# Fitting a two-helix minibinder to a SUF system NifU family protein

A cysteine on a loop, flanked by a glycine and a serine, lay at the heart of the site studied here. The target was a bacterial SUF system NifU family Fe-S cluster assembly protein, and the binder had 84 residues. Nothing was measured in a lab: both the structures and the verdicts came from computational prediction.

Target sequence: MALEELYQEIILDHYRHPRNKGKIEDPDIHEHATNPLCGDEIDISAKVENGVIKEVKFSGQGCSISQSSASLLTEALKGKTLEEAETFIAAFREMLAGHELPEDTGIDFGELEALRGVTKFPARLKCATLAWNTAQEAIKAFEKTHSNH

Starting binder: SPSRRREELERRLELLRQLAPMPEDDLARLERQAERFRRRVEEDEDFDEEEARQVLREFAQDLEKLRAILRTIQAEIRFIERQL

Backbone model:
């Protein structure tokens, strides 16, 4: 592939056919953020039942990397407990920092491996992490008000 | 098989044509973002010069890489078009 680094078929697919795009009416979790360097915006909303993320949606505007990353995020977090989601977000951020995870962690990034190439694009790295940082802050805010379950 | 090879080339060409607008749009967006940042630095005399230089270097690196990616995609498209 001429695009072994970042612009891969899976990124194109999520950019052209975003999963879970929209906003949840009356969400349990909601957070909005912008990338201060470029003005990209991401809005994350979710429903939580018994500590499990049941629905996740994103909206906003920005480059293909921020939008595809958000689309992938919604698929990765749906069905996880809040604790699992926080662990997964932390691991994904470590991957984008260029760190290897121990093989016995059991975390499988799947299609998210396509975003690993963003490490070669310093300004794009912030685009790739925007949705994930937004989700992390949203989960933290929810747990602060709901006793961590 | 010549038929199989032609089908593979046609599929590759279609993928590249669908793919090319994505980095092309990102490049245009990044160019506008870099220009907006330069103007912001000019208008704010208190902006940290070293911080501004670092951000501009990051923009320049990404712009160079995106332009290279687009050149590669277009060259491959042209090559395949000549084979078909």

The binder's first helix ran from the target's N-terminal helix past target Cys63 to the loop holding target Leu37 and Cys38. Its second helix lay against target Lys120 to Arg124. Each mutant was made from, and compared with, the best design so far, called the working design.

## 1. Pro21 to Trp and Glu76 to Pro

This mutant ranked worse than the starting design, and no reliable complex was predicted. Binder Pro21 had only grazed target Arg16, and binder Glu76 had no lasting partner, so lost contacts explained little. A proline in the second helix may have disturbed the fold, but the bulky tryptophan could also have been responsible.

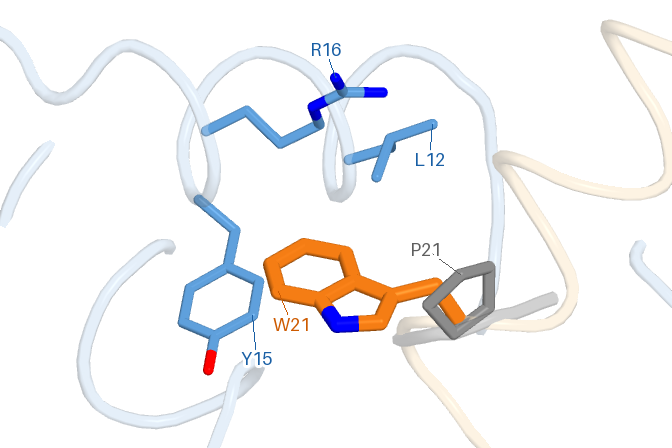
Pro21 to Trp near target Leu12, Tyr15 and Arg16, with the old side chain gray, the new one orange and target residues blue. Only one of the repeated predictions is pictured each time, with dashes for its possible hydrogen bonds; the discussion ignores those that don't recur across predictions.

## 2. Asp25 to His

Predicted affinity rose with this single mutation. The aspartate had hardly reached target Tyr15, whereas the histidine hydrogen-bonded to the backbone of target Gly62 and rested against target Cys63. Binder Arg29 also gained a salt bridge to target Asp40. A ring able to both pack and donate a hydrogen bond apparently suited this loop. His25 entered the working design.

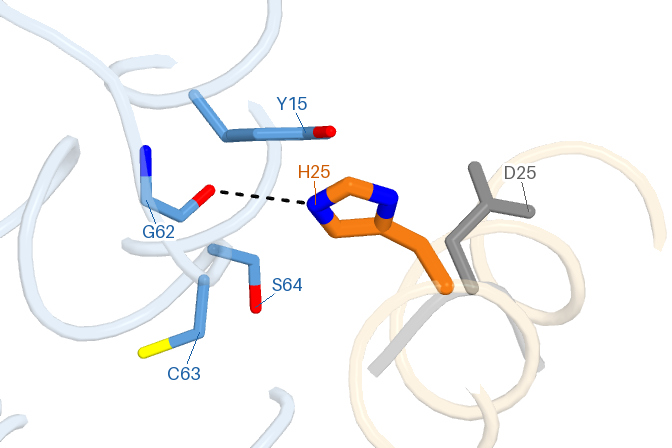
Asp25 to His beside target Tyr15, Gly62, Cys63 and Ser64.

## 3. Gln33 to Glu and Glu58 to Asp

The pair scored above the working design, and both mutations were kept. Binder Glu33 stayed against target Cys38 but traded the glutamine's backbone hydrogen bond there for a salt bridge to target Arg124, which binder Asp62 gave up. It also came close to the like charge of target Asp40. Binder Asp58 touched target Pro122 as the glutamate had. With contacts both gained and lost, neither mutation could be credited alone.

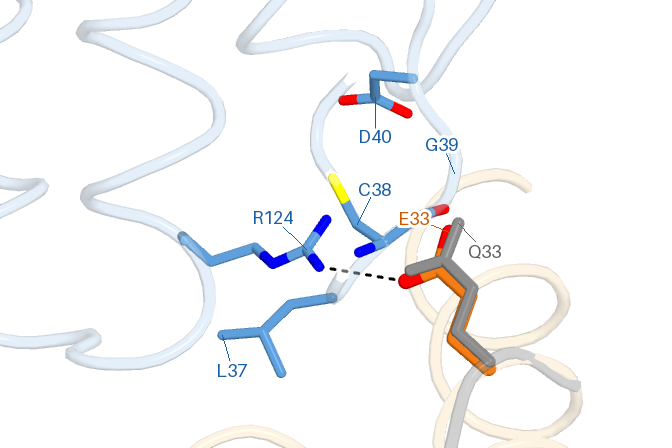
Gln33 to Glu among target Leu37, Cys38, Asp40 and Arg124.

## 4. Arg29 to His and Phe37 to Tyr

Together these were predicted to be helpful, and both were carried forward. Binder Arg29 had made a salt bridge to target Asp40 and a hydrogen bond to target Gln61. The histidine instead hydrogen-bonded to Asp40 and added target Cys38 to its packing on target Gly62 and Cys63. Binder Tyr37 leaned on target Leu37 just as the phenylalanine had.

Nearby, target Arg124 switched its salt bridge from binder Glu33 to binder Asp26 and met binder Leu30, while Glu33 no longer crowded target Asp40. This rearrangement may have contributed to the gain.

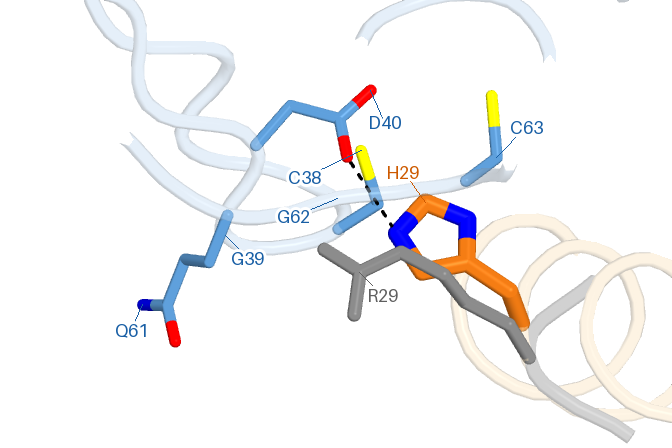
Arg29 to His beside target Cys38, Asp40, Gly62 and Cys63.

## 5. Met22 to Asp and Asp62 to Tyr

The mutant scored far below the working design and could not be placed confidently on the target. Binder Met22 had nestled among target Tyr7, Ile11, Leu12, Tyr15 and Ser64, a largely nonpolar setting ill suited to a carboxylate. Binder Asp62 had hydrogen-bonded to the backbone of target Ala123 and Arg124, which a much larger tyrosine probably could not do. Either change might have sufficed.

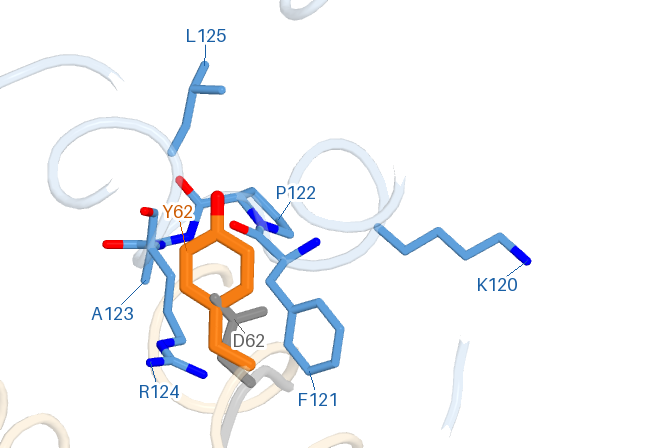
Asp62 to Tyr, with the mutant laid onto the earlier design's pose, near target Phe121, Pro122, Ala123 and Arg124.

## 6. Pro23 to Tyr and Glu24 to Gln

These mutations raised predicted affinity and joined the working design. Binder Pro23 had rested on target Tyr7, while the tyrosine hydrogen-bonded to target Gln8. Binder position 24 had no stable contact before or after. Binder His25 gained packing on target Tyr15, and binder Leu66 on target Phe121, although binder Asp26 and Ile69 left target Tyr7. The new hydrogen bond and the removal of a helix proline were plausible benefits, but neither mutation was tested alone.

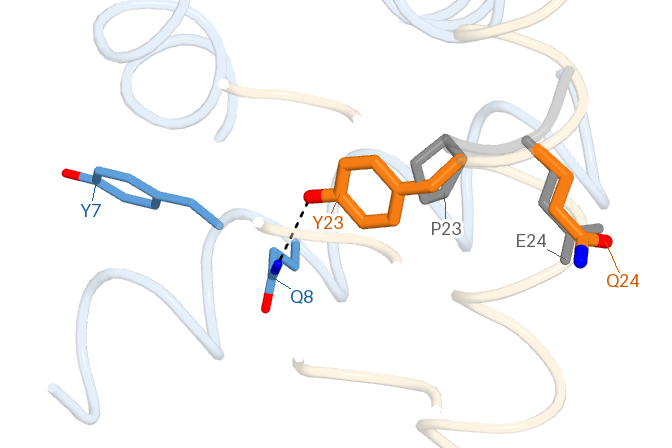
Pro23 to Tyr and Glu24 to Gln, with target Tyr7 and Gln8.

## 7. Leu66 to Met

This mutation was predicted to be harmful. The methionine kept the leucine's contact with target Phe121 and also reached target Arg124. However, binder His25 lost target Tyr15 and binder His29 lost target Gly62. The longer side chain may have nudged the first helix out of its fit.

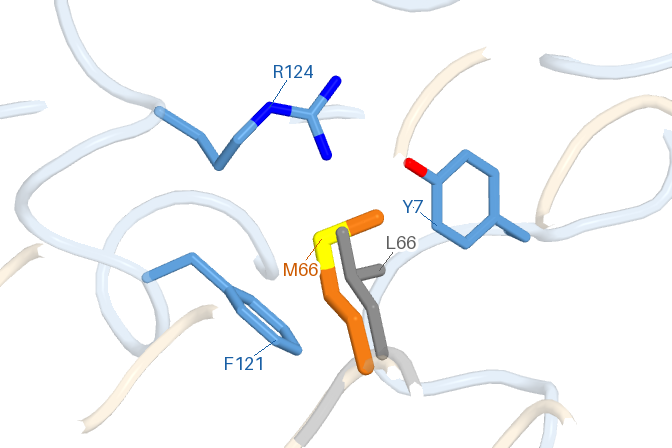
Leu66 to Met beside target Tyr7, Phe121 and Arg124.

## 8. Leu19 to Ala and Met22 to Gln

Predicted affinity fell steeply, and no trustworthy binding arrangement emerged. Binder Leu19 had covered target Gln8 and Leu12, next to where binder Met22 met target Ile11, Leu12 and Tyr15. Shortening one side chain and making the other polar probably removed much of the hydrophobic grip on this target helix.

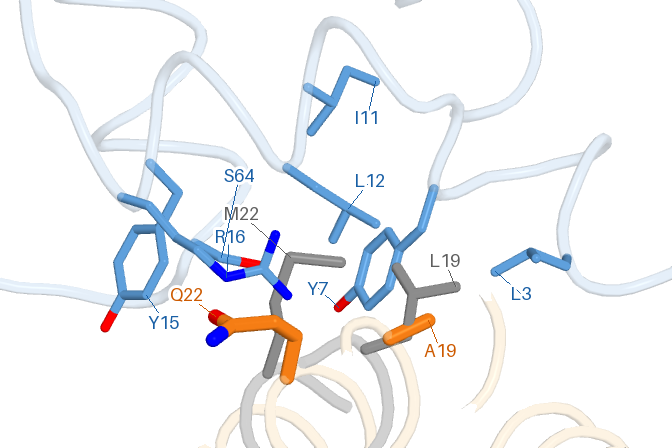
Leu19 to Ala and Met22 to Gln facing target Ile11, Leu12, Tyr15 and Ser64.

## 9. Gln18 to Tyr and Asp26 to Ser

This pair ranked far worse, leaving the binder's position uncertain. Binder Asp26 had hydrogen-bonded to both the side chain and backbone of target Ser64 while forming a salt bridge with target Arg124. A short, neutral serine was unlikely to do all that. Binder Gln18 had lain against target Leu12 and Arg16, so the tyrosine may have shared the blame.

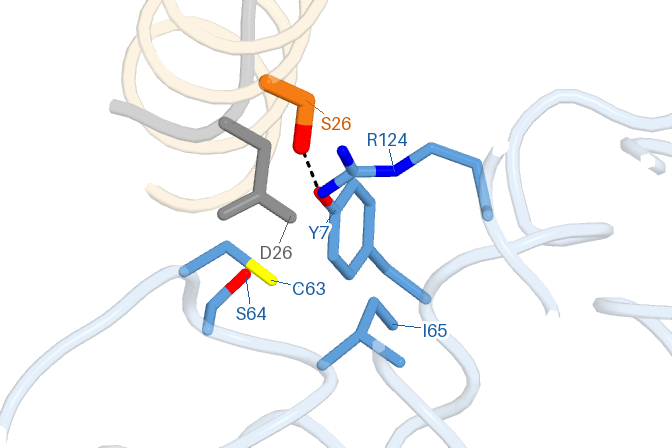
Asp26 to Ser near target Cys63, Ser64 and Arg124.

## 10. Met22 to Lys and Tyr23 to His

The result was a large drop in predicted affinity. Binder Lys22 still touched target Leu12, Tyr15 and Ser64, but it lost target Ile11 and brought a charge to a nonpolar patch. Binder His23 only brushed target Gln8, without the tyrosine's hydrogen bond. Farther along, binder Glu33 and Arg40 left target Leu37, suggesting that the disturbance spread down the helix.

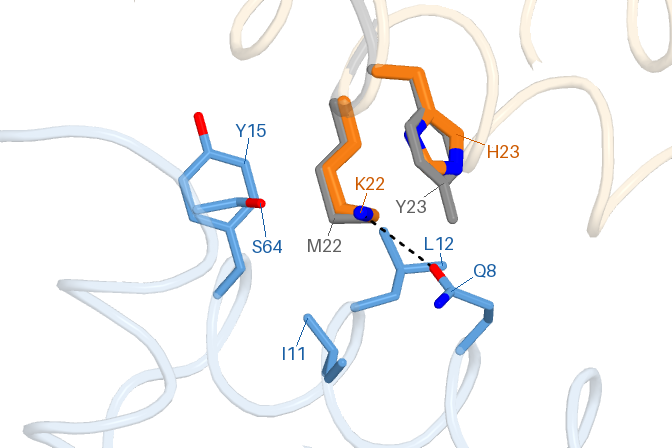
Met22 to Lys and Tyr23 to His with target Gln8, Ile11, Leu12 and Tyr15.

## 11. Asp62 to Ile

On its own, this mutation scored far below the working design and yielded no dependable complex. Binder Asp62 had sat against target Phe121 and Ala123, hydrogen-bonding to the latter's backbone. Isoleucine, like the earlier tyrosine, lacked a compact carboxylate. The backbone at the start of this target helix probably needed a polar partner despite its nonpolar side chains.

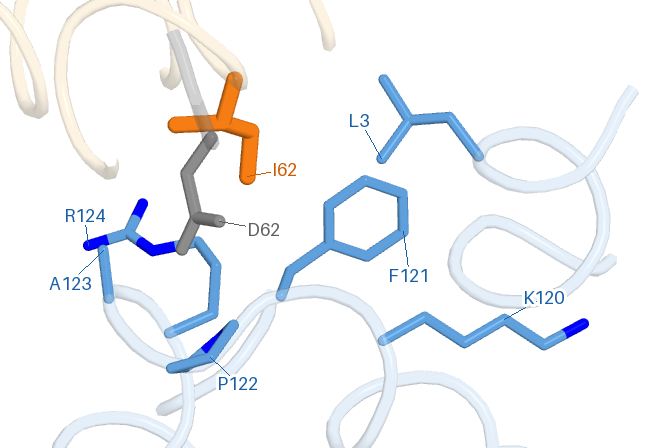
Asp62 to Ile near target Phe121, Pro122, Ala123 and Arg124.

## 12. Glu33 to Leu

The leucine mutant ranked worse. In the working design, binder Glu33 touched target Leu37 and Cys38 and formed a salt bridge with target Lys126. Leucine kept only Cys38, and binder His29 lost its own contact with that cysteine. Both charge pairing and packing were given up, which likely explained the decline.

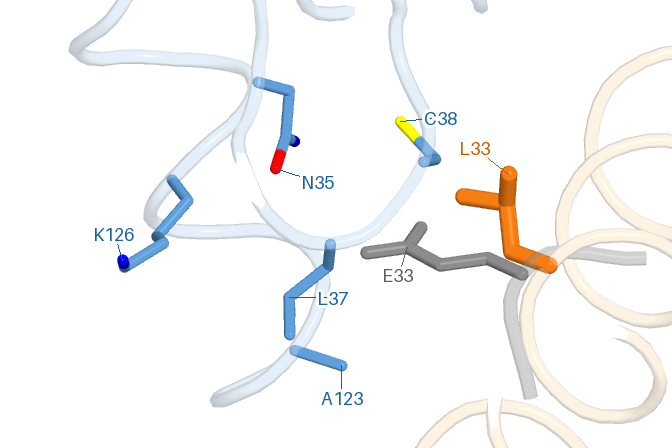
Glu33 to Leu beside target Leu37, Cys38 and Lys126.

## 13. Asp26 to Trp and Arg36 to Tyr

These mutations were predicted to be very harmful, and the modelled pose was unreliable. At binder position 26, a large neutral ring replaced the carboxylate that had linked target Ser64 and Arg124. Binder Arg36 had packed against target Leu37 and hydrogen-bonded to its backbone. Both polar attachments were probably disrupted, though their costs could not be separated.

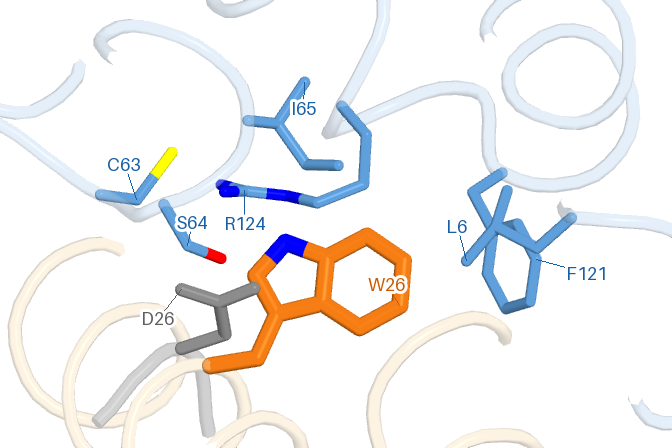
Asp26 to Trp near target Cys63, Ser64, Phe121 and Arg124.

## 14. Leu15 to Pro and Arg36 to Lys

Predicted affinity fell sharply. Binder Pro15 lost the leucine's contact with target Glu9 and may have distorted the first helix, since binder Gln18, Met22 and His25 also lost some packing. Binder Lys36 kept the positive charge but merely skimmed target Cys38, without the arginine's hold on target Leu37. New hydrogen bonds from binder Gln18 and Tyr23 evidently did not compensate.

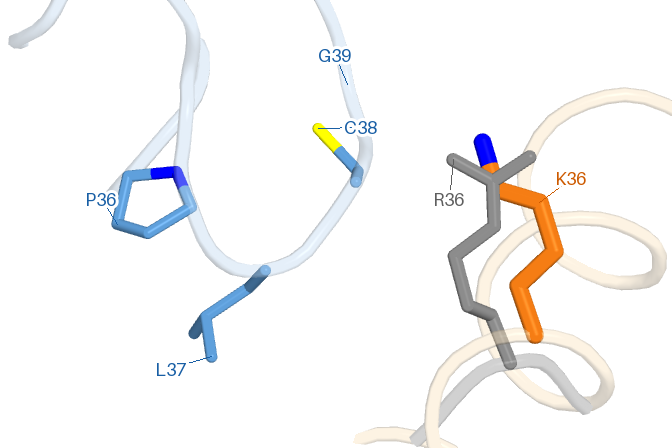
Arg36 to Lys along target Pro36, Leu37, Cys38 and Gly39.

## 15. Glu33 to Ile and Tyr37 to His

This mutant scored below the working design. Like leucine before it, binder Ile33 retained target Cys38 but lost target Leu37 and Lys126. Binder His37 did not maintain the tyrosine's contact with target Leu37, and binder Arg36 lost its hydrogen bond there. Although binder Val55 now reached that leucine, the hold on the loop appeared looser.

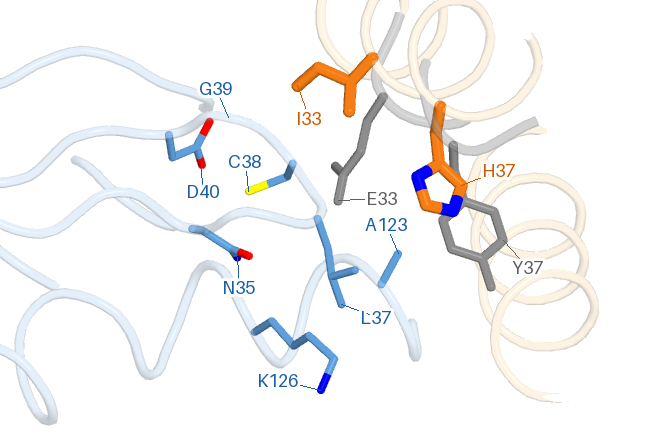
Glu33 to Ile and Tyr37 to His around target Leu37, Cys38 and Lys126.

## 16. Leu19 to Phe and Lys65 to Arg

The combination lowered predicted affinity. Binder Phe19 kept target Gln8 and Leu12 and spread onto target Leu3, Tyr7 and Glu9. Binder Arg65 reproduced the lysine's hydrogen bond to the backbone of target Lys120 and its packing on target Phe121. Apart from binder Glu33 leaving target Leu37, the contacts offered little explanation.

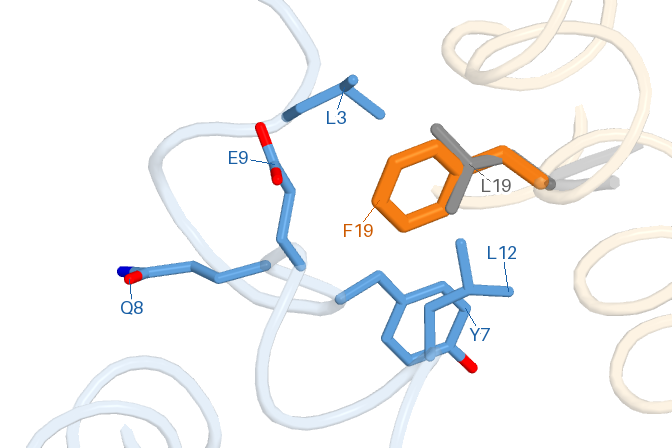
Leu19 to Phe among target Leu3, Tyr7, Gln8, Glu9 and Leu12.

## 17. Asp26 to Glu and His29 to Phe

The mutant ranked far worse. Binder Glu26 preserved the hydrogen bonds to target Ser64 and the salt bridge to target Arg124, but not the close packing on them. Binder Phe29 could not hydrogen-bond to target Asp40 and touched only target Cys63. Binder Gln18 and Leu19 also came away from target Leu12, so the larger side chains may have displaced the helix.

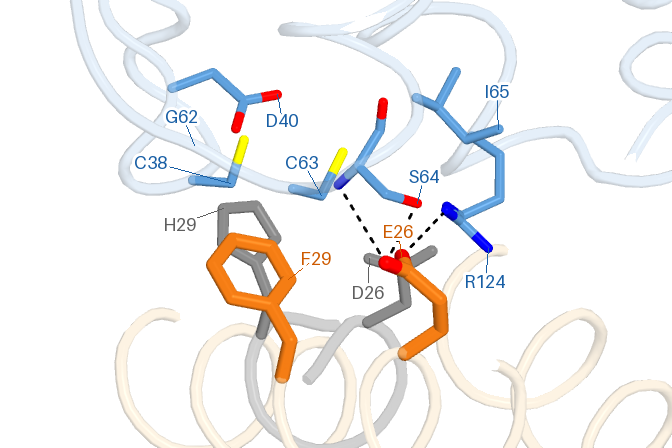
Asp26 to Glu and His29 to Phe with target Asp40, Cys63, Ser64 and Arg124.

## 18. Glu33 to Trp

This mutation was predicted to be harmless, ranking about level with the working design, and was not adopted. The tryptophan gave up the salt bridge but spread over target Leu37, Cys38, Ala123, Lys126 and Cys127, while binder His25 lost target Tyr15. Unlike leucine and isoleucine, it still reached both Leu37 and Lys126 of the target, so broad packing may have made up for the missing charge.

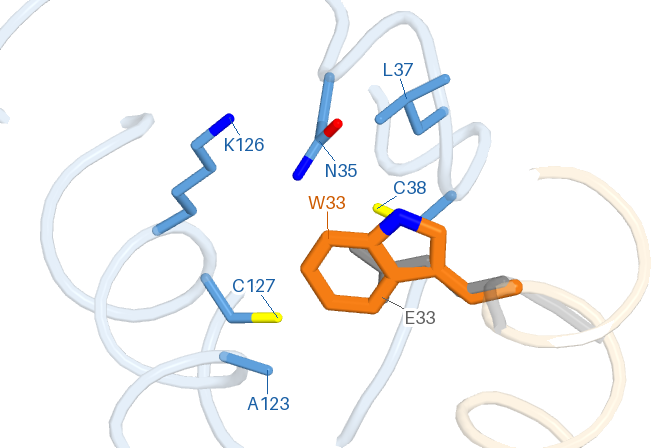
Glu33 to Trp among target Leu37, Cys38, Ala123, Lys126 and Cys127.

## The final design

The best design was mutant 6, which ranked far above the start and had a confidently predicted interface. It carried Pro23 to Tyr, Glu24 to Gln, Asp25 to His, Arg29 to His, Gln33 to Glu, Phe37 to Tyr and Glu58 to Asp.

Final binder: SPSRRREELERRLELLRQLAPMYQHDLAHLEREAERYRRRVEEDEDFDEEEARQVLRDFAQDLEKLRAILRTIQAEIRFIERQL

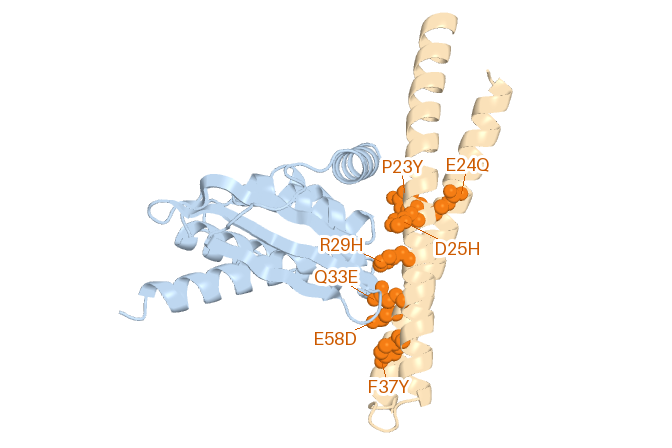
The whole final complex, with the target pale blue, the binder pale orange and side chains that differ from the start as orange spheres.

## What this target wanted from a binder

Against the target's N-terminal helix, the predictions favored nonpolar binder residues Leu19 and Met22, with Tyr23 reaching target Gln8. Around target Cys63 they favored compact polar side chains on the binder: His25 for the backbone of target Gly62, Asp26 for target Ser64 and Arg124, and His29 for target Asp40. Of these, only His25 was tested alone.

At the loop holding target Leu37, the favored binder had Arg36 and Tyr37, plus a glutamate or tryptophan at position 33 that extended to target Lys126. On the binder's second helix, single mutations supported Asp62 against the backbone of target Ala123 and Leu66 against target Phe121.

The predictions disfavored isoleucine at binder position 62, leucine at 33 and methionine at 66. Paired mutations also argued, less directly, against polar or charged residues at 22, any tested replacement of Asp26, and new prolines in either helix. Extra contacts alone did not guarantee a higher predicted affinity.